Client: The site on this DHHA1 domain-containing protein, from a human gut metagenome, mixes greasy side chains with charged residues and exposed backbone. How can a nanobody cover the nonpolar parts while giving the polar groups partners? These are the sequences.

Target: MLRNAFEYEIDGHKCLCLNTPYGNSRVFNDKFDEYPMVCKFSYTGLHTWRYTFYSSEKHPDSVDVSVIAKKLGGGGHRSAAGVTLSYNLFEHNS

Starting nanobody: DVQLQESGGGLVQAGGSLRLSCAASGSTVSRFLVGWWRQAPGKEREFVARIDPSGDTLLADSVKGRFTISIDSAENTLALQMNRLKPEDTAVYYCFAFRRRFYWGQGTQVTVSS

Computed backbone of the complex, before any changes:
Amino acid sequence: MLRNAFEYEIDGHKCLCLNTPYGNSRVFNDKFDEYPMVCKFSYTGLHTWRYTFYSSEKHPDSVDVSVIAKKLGGGGHRSAAGVTLSYNLFEHNS
Amino acid sequence: DVQLQESGGGLVQAGGSLRLSCAASGSTVSRFLVGWWRQAPGKEREFVARIDPSGDTLLADSVKGRFTISIDSAENTLALQMNRLKPEDTAVYYCFAFRRRFYWGQGTQVTVSS
């Protein structure tokens, strides 16, 4: 499962990202505590993408993910927040 | 990187209209998720509206039906059309752009008199 995970940077924070519609922060296993934040994301149809951000209190630079999600029009709590967008954040368009 | 500069703020009577503009330089605005936040005196910043690179828009419930967000690709600008303004809309309005990082303008004051 985690062999398809990739690192990304969101608003200056290192983020481990995984494309899966299933699960919660547990999909990141031991890696969850190694990153200031993680992101589970998936395509939900009709050009729509769901992003769920998690952060572990065990990481010294743990991110308040609700701040990230709210800036994009979503919401949630310090350790778990989400947003729905109509594009894939992680694909680069030139 | 992108640099953002707001304009179009000012004083307006309740029920009136105002159009804010946000000029982008350094990159093409349509490649970013872009939008507006506002901050009233003594209050936390509040999401107002955004448009993503696909053209999909989202407006806060408090401004739906009164505000419209749009991009002018030829001028590389983001606009916020504000109609039927209320005193509660009084705030500093900030445009923002997001692609990996958030970029913010300096803000423009909007004051709605009763």

Consultant: Each mutation tests that balance against the template, meaning the best design so far. All structures and outcomes here are computed, with no laboratory measurement behind them. Numbering runs sequentially along each chain and follows no antibody scheme.

At the start, the binder's Leu33 in CDR1 and Phe98 and Phe102 in CDR3 gather around the target's Leu72. CDR2 lies along the target's Ser86 and Tyr87 loop, while framework residues meet its Lys70, Lys71 and Gly73.

Client: What happens with Asp52→Glu + Arg99→Thr, in the binder's CDR2 and CDR3?

Consultant: Predicted binding is improved, and this variant becomes the template. Glu52 keeps the aspartate's hydrogen bond to the target's Ser86 backbone and its contacts with Ser86 and Tyr87, and the longer side chain also reaches Leu85. Arg99 donates a hydrogen bond to the target's Asn93 backbone, whereas Thr99 only grazes Tyr8 and Leu89.

Elsewhere, the binder's Trp37 gains a hydrogen bond to the target's Lys71 backbone and its Phe47 meets Leu72, although its Ser54 loses some contact with Ser86. The nanobody may be seated more snugly, but neither mutation can be credited alone.

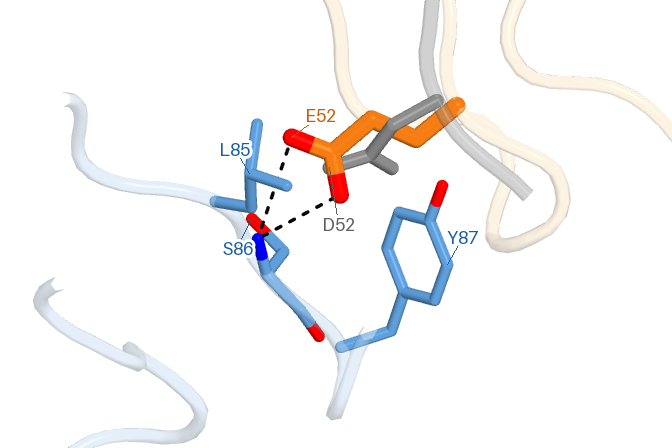
Asp52→Glu beside the target's Leu85, Ser86 and Tyr87, with the old side chain gray, the new one orange and target residues blue. Dashes in these pictures mark polar contacts in a single prediction; the text counts only contacts that most of the models share.

Client: What about Arg50→Val in CDR2?

Consultant: Predicted affinity is much lower. Arg50 hydrogen-bonds to the backbone of the target's Leu72 and Thr84, and with valine the complex has no reliable placement. A short hydrocarbon cannot donate to backbone carbonyls, so the loss probably removes a tie between the target's helix and strand.

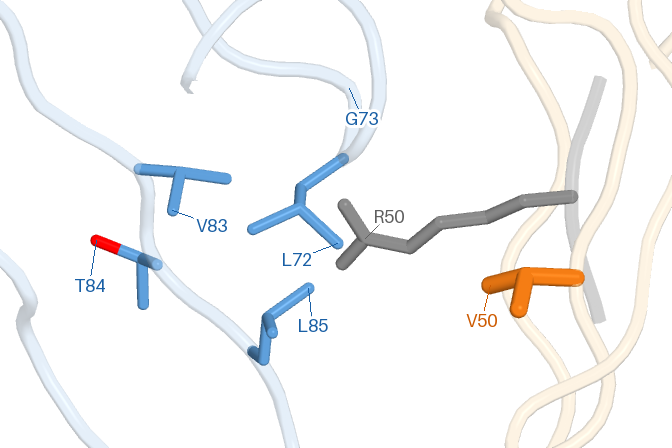
Arg50→Val with the target's Leu72, Gly73, Val83, Thr84 and Leu85.

Client: And Pro53→Gly, in the same loop?

Consultant: That is predicted to be strongly deleterious. Pro53 rests against the target's Tyr87, while the glycine variant finds no convincing binding position. Glycine both removes the ring surface and frees the backbone, and either could matter.

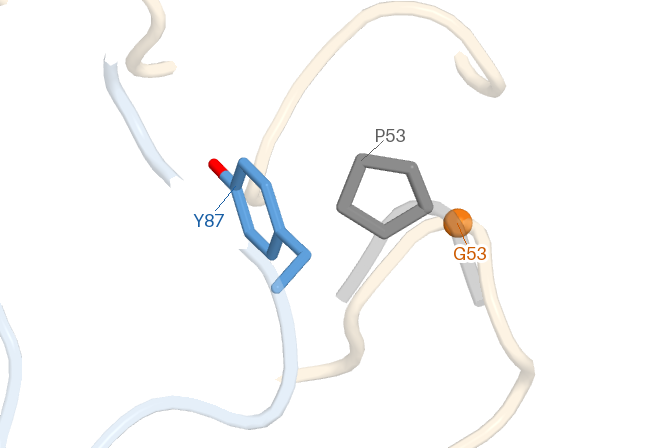
Pro53→Gly next to the target's Tyr87.

Client: How does Phe98→Ile in CDR3 fare?

Consultant: It is expected to hurt badly. Phe98 contacts the target's Ile10, Leu72 and Leu89, a nonpolar patch assembled from separate parts of the chain. With isoleucine, the docking becomes uncertain. Hydrophobicity alone seems insufficient, perhaps because a shorter, branched side chain cannot span the patch as a flat ring does.

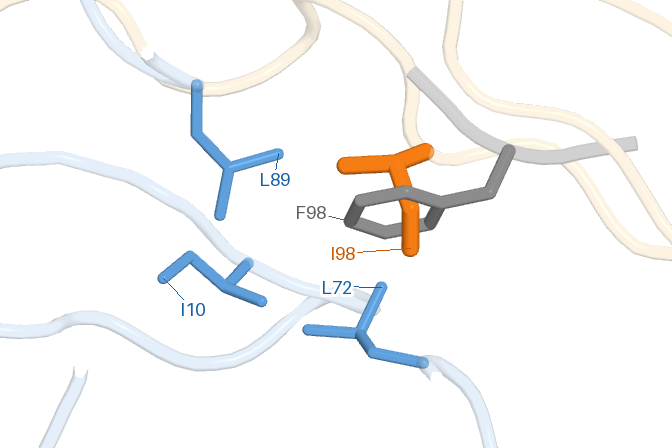
Phe98→Ile among the target's Ile10, Leu72 and Leu89.

Client: What does Pro53→Ser do in CDR2?

Consultant: Predicted binding is sharply reduced. Where proline leans on the target's Tyr87, serine makes no lasting contact. A small polar side chain presumably replaces neither proline's nonpolar face nor its restraint on the loop.

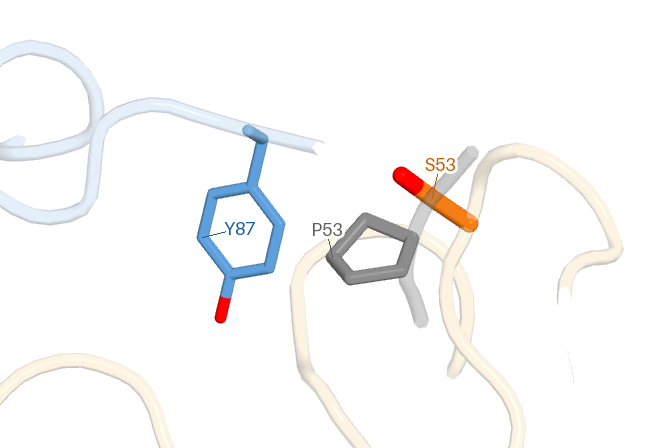
Pro53→Ser next to the target's Tyr87.

Client: Take Pro53→Tyr + Phe96→His, in CDR2 and CDR3.

Consultant: Together they give far lower predicted affinity. In the template, Pro53 meets the target's Tyr87 and Phe96 just brushes Lys71, but the variant has no dependable orientation. Tyrosine lacks proline's compact, constrained shape, and histidine is more polar than phenylalanine. Their effects cannot be separated.

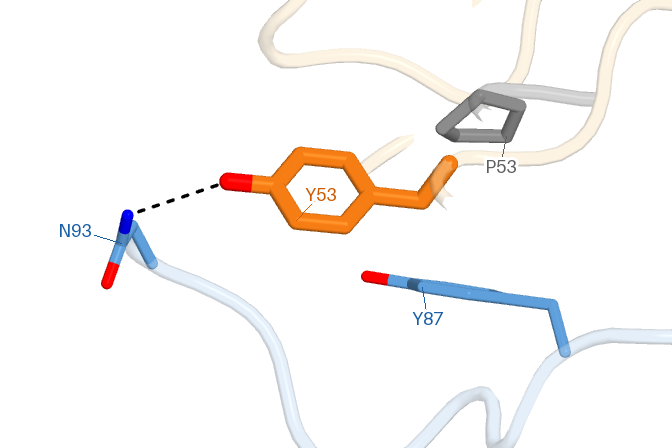
Pro53→Tyr with the target's Tyr87 and Asn93.

Client: And Phe98→Ser + Arg100→Gly, both in CDR3?

Consultant: The pair is predicted to be highly deleterious. Phe98 covers the target's nonpolar patch, while Arg100 lies against Tyr8 and forms a backbone-to-backbone hydrogen bond with Asp11. No trustworthy complex emerges after the change. Serine offers little cover, and glycine, though still able to make backbone bonds, may loosen the loop. Either could be responsible.

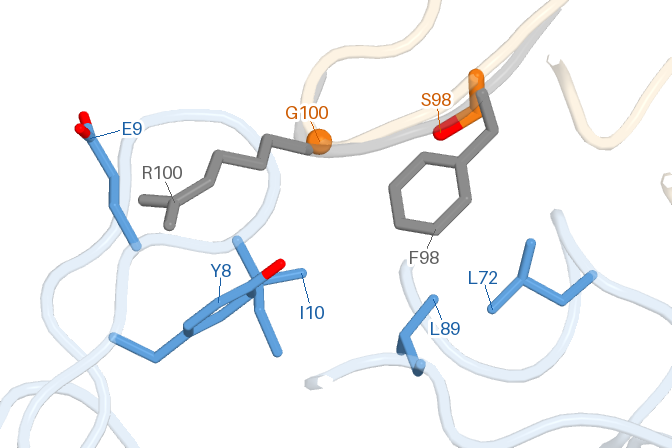
Phe98→Ser + Arg100→Gly laid onto the earlier design's pose, with the target's Tyr8, Glu9, Ile10, Leu72 and Leu89.

Client: What about Leu58→Phe, at the end of CDR2?

Consultant: This one is expected to help, and it joins Glu52 and Thr99 in the template. Leu58 touches the target's Gly73, yet Phe58 has no persistent contact with the target. The contacts do not explain the gain.

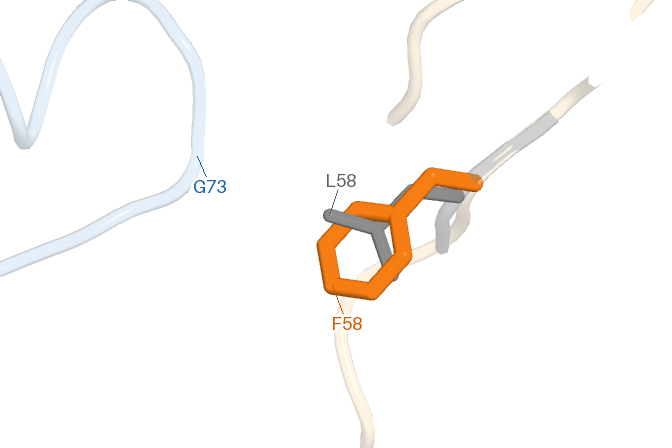
Leu58→Phe near the target's Gly73.

Client: How does Arg100→Asn + Phe102→Tyr in CDR3 compare?

Consultant: Predicted binding is greatly reduced. Arg100 meets the target's Tyr8 and Asp11, and Phe102 fits against Asp11, Lys71 and Leu72. The variant cannot be placed with confidence. Asparagine gives up length and charge, while tyrosine adds a hydroxyl that may be hard to accommodate, but neither effect is isolated.

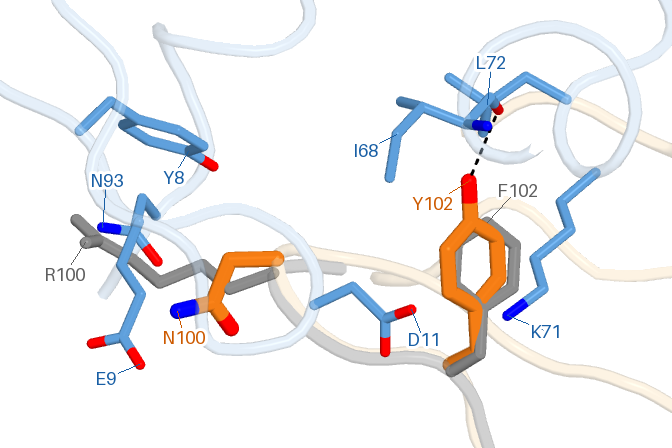
Arg100→Asn + Phe102→Tyr with the target's Tyr8, Glu9, Asp11, Ile68, Lys71, Leu72 and Asn93.

Client: What happens with Phe98→Tyr?

Consultant: Predicted affinity falls a long way. Tyr98 still touches the target's Leu72 and Leu89 but loses Ile10. In the binder's framework, Trp37 also loses its hydrogen bond to the target's Lys71 backbone, and Phe47 its contact with Leu72. The hydroxyl may sit poorly in this greasy spot and shift the whole interface. Taken with the isoleucine result, this suggests a need for both ring shape and a nonpolar tip.

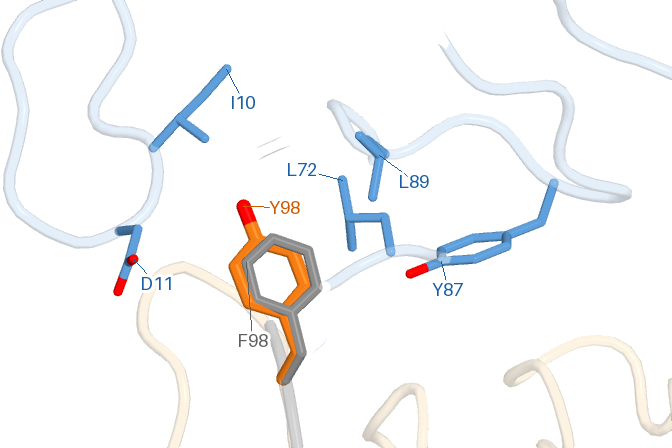
Phe98→Tyr with the target's Ile10, Asp11, Leu72, Tyr87 and Leu89.

Client: And Phe102→Met?

Consultant: It is predicted to be severely deleterious. The phenyl ring lies against the target's Asp11, Lys71 and Leu72, whereas methionine leaves the binding geometry unresolved. Methionine is nonpolar too, but its flexible chain probably lacks the broad face needed to cover leucine and the hydrocarbon stem of lysine.

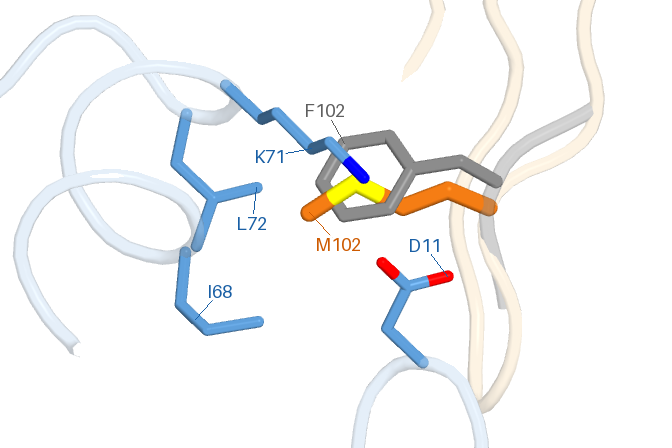
Phe102→Met with the target's Asp11, Ile68, Lys71 and Leu72.

Client: What of Asp56→Gly + Phe96→Arg, in CDR2 and CDR3?

Consultant: They are expected to hurt considerably. Asp56 rests on the target's Ser86 and Phe96 skims Lys71, but the variant settles on no clear arrangement. Glycine removes a contacting side chain, and arginine may bring a positive charge too close to the lysine. Both variants that alter Phe96 carry another mutation, so its own importance remains open.

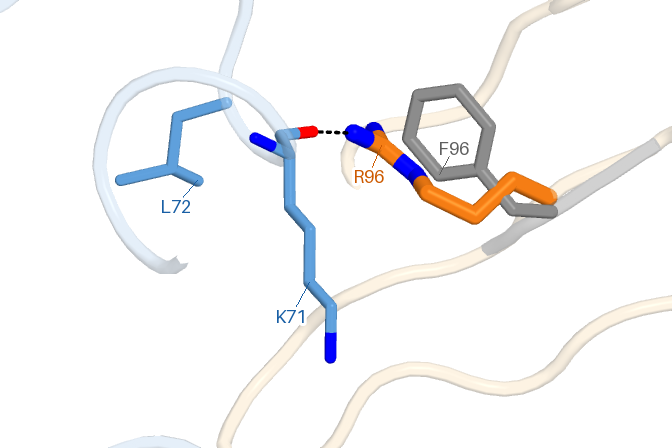
Phe96→Arg near the target's Lys71 and Leu72.

Client: What does Thr99→Tyr do in CDR3?

Consultant: Predicted binding is much reduced. In the current template, Thr99 hydrogen-bonds through its own backbone to the target's Asn93. Tyr99 instead lies against His92, and the binder's Leu33 and Phe47 both lose contact with the target's Leu72. The bulky ring may gain a peripheral contact at the cost of moving the nanobody off the central leucine.

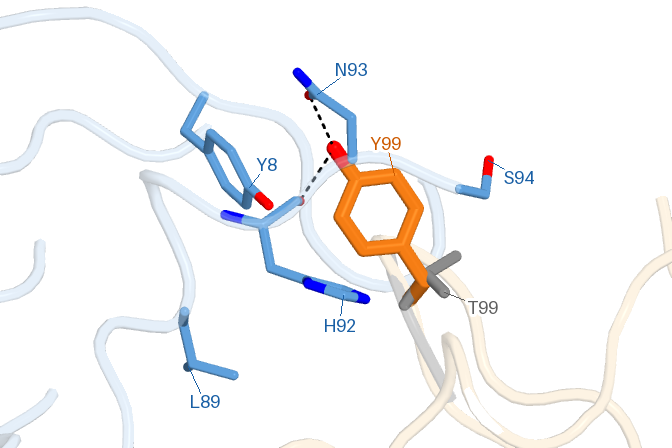
Thr99→Tyr with the target's Tyr8, Leu89, His92, Asn93 and Ser94.

Client: How does Pro53→Gly fare now that the template carries Phe58?

Consultant: Predicted affinity is again far lower. Pro53 here touches the target's His92 as well as Tyr87, and glycine once more leaves the placement in doubt. The preference for proline holds in both backgrounds.

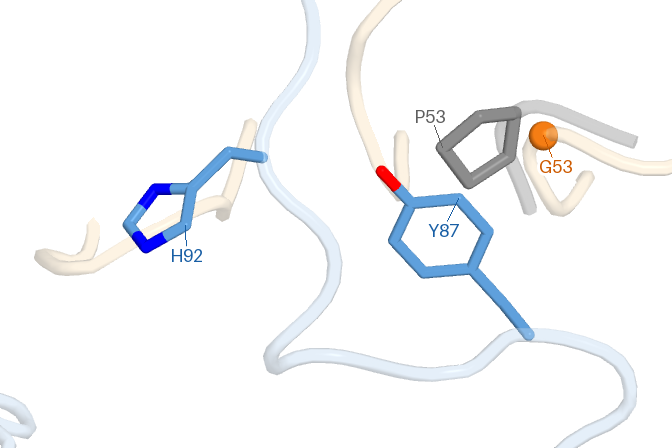
Pro53→Gly with the target's Tyr87 and His92.

Client: And Phe32→Tyr in CDR1?

Consultant: It is predicted to be neutral, so the template keeps Phe32. Neither ring holds a contact with the target, which probably explains why the hydroxyl is tolerated. The binder's Arg100 gains a hydrogen bond to the target's Asn93 backbone, without a clear overall benefit.

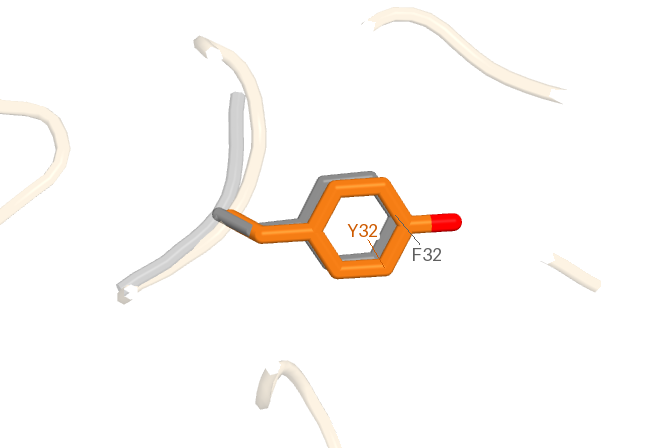
Phe32→Tyr, with no target residue close enough to be drawn.

Client: What about its neighbor, Leu33→His?

Consultant: That is expected to hurt a great deal. Leu33 nestles against the target's Leu72, Leu85 and Tyr87, and the histidine variant has no well-defined bound position. Burying a polar ring there probably costs it hydrogen bonds to water that the leucines cannot replace.

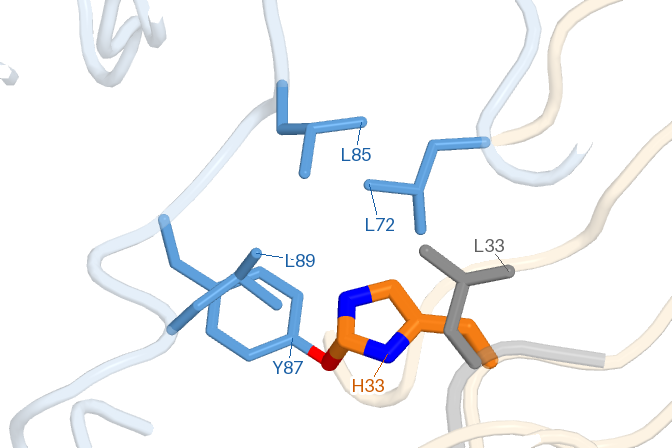
Leu33→His among the target's Leu72, Leu85, Tyr87 and Leu89.

Client: How about Phe102→Arg in CDR3?

Consultant: Predicted binding is strongly reduced. Phenylalanine's contacts with the target's Asp11, Lys71 and Leu72 give way to an uncertain complex. Arginine could in principle pair with Asp11, but it would also put charge beside Lys71 and Leu72. As with methionine, losing the rigid nonpolar ring is a plausible cause.

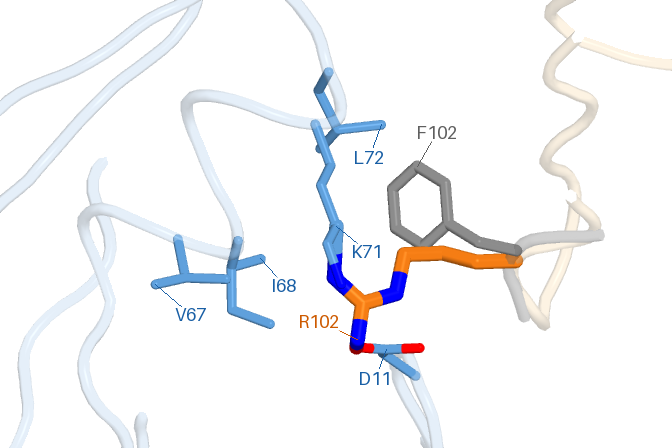
Phe102→Arg with the target's Asp11, Val67, Ile68, Lys71 and Leu72.

Client: And Ser54→Thr in CDR2?

Consultant: It is predicted to be beneficial and is carried into the template. Ser54 only brushes the target's Ser86, while Thr54 lightly touches both Ser86 and Tyr87. The extra methyl may add a little surface or steady the loop, though such faint contacts explain the gain only partly.

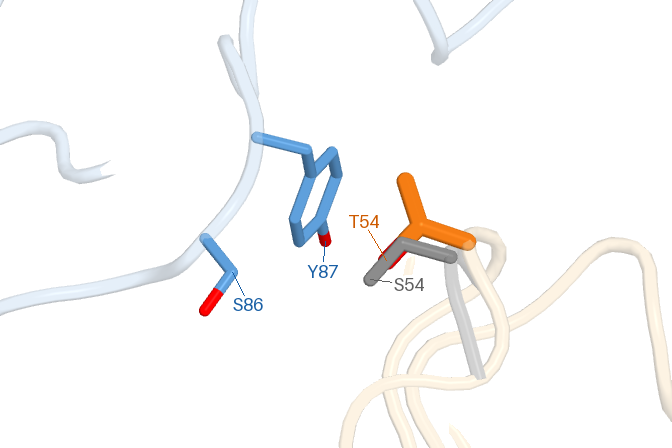
Ser54→Thr beside the target's Ser86 and Tyr87.

Client: Which design is best overall?

Consultant: The one carrying Asp52→Glu + Ser54→Thr + Leu58→Phe + Arg99→Thr. Its predicted binding is greatly improved over the start, and its interface is modelled with confidence.

Final nanobody: DVQLQESGGGLVQAGGSLRLSCAASGSTVSRFLVGWWRQAPGKEREFVARIEPTGDTFLADSVKGRFTISIDSAENTLALQMNRLKPEDTAVYYCFAFTRRFYWGQGTQVTVSS

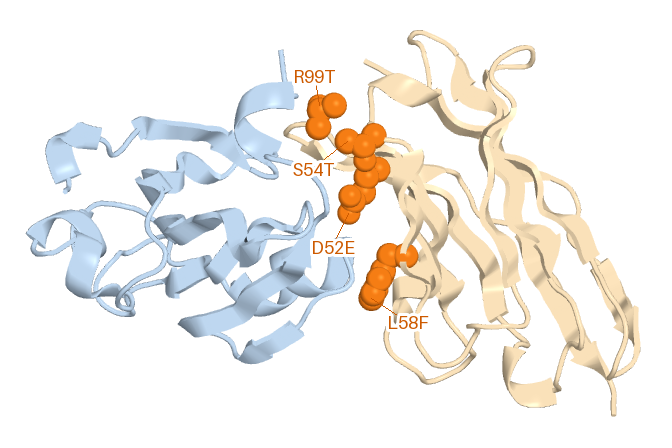
The whole final complex, with the target pale blue, the binder pale orange and side chains that differ from the start as orange spheres.

Client: So what does this target want from a binder?

Consultant: The predictions favor close nonpolar cover around the target's Leu72. That means leucine at binder position 33, also reaching Leu85 and Tyr87, phenylalanine at 98 against Ile10 and Leu89, and phenylalanine at 102 beside Asp11 and Lys71. The framework's Trp37 and Phe47 complete that cover along the target's Lys71 to Gly73.

Around this core, they favor hydrogen bonds to the target's backbone: the binder's Arg50 to Leu72 and Thr84, its Glu52 to Ser86, its Trp37 to Lys71 and its Arg100 main chain to Asp11. In the final model, the binder's Arg101 adds a salt bridge to the target's Glu9, though no variant tests it. Position 53 prefers proline against the target's Tyr87, and 99 does better with compact threonine than with tyrosine. Thr54 and Phe58 are favored for less evident reasons.

The predictions argue against putting polar groups into the core, swapping its phenyl rings for branched or flexible chains, removing Arg50's hydrogen-bond donors or replacing Pro53. An extra contact at the rim appears to be a poor trade if it costs the fit around the target's Leu72.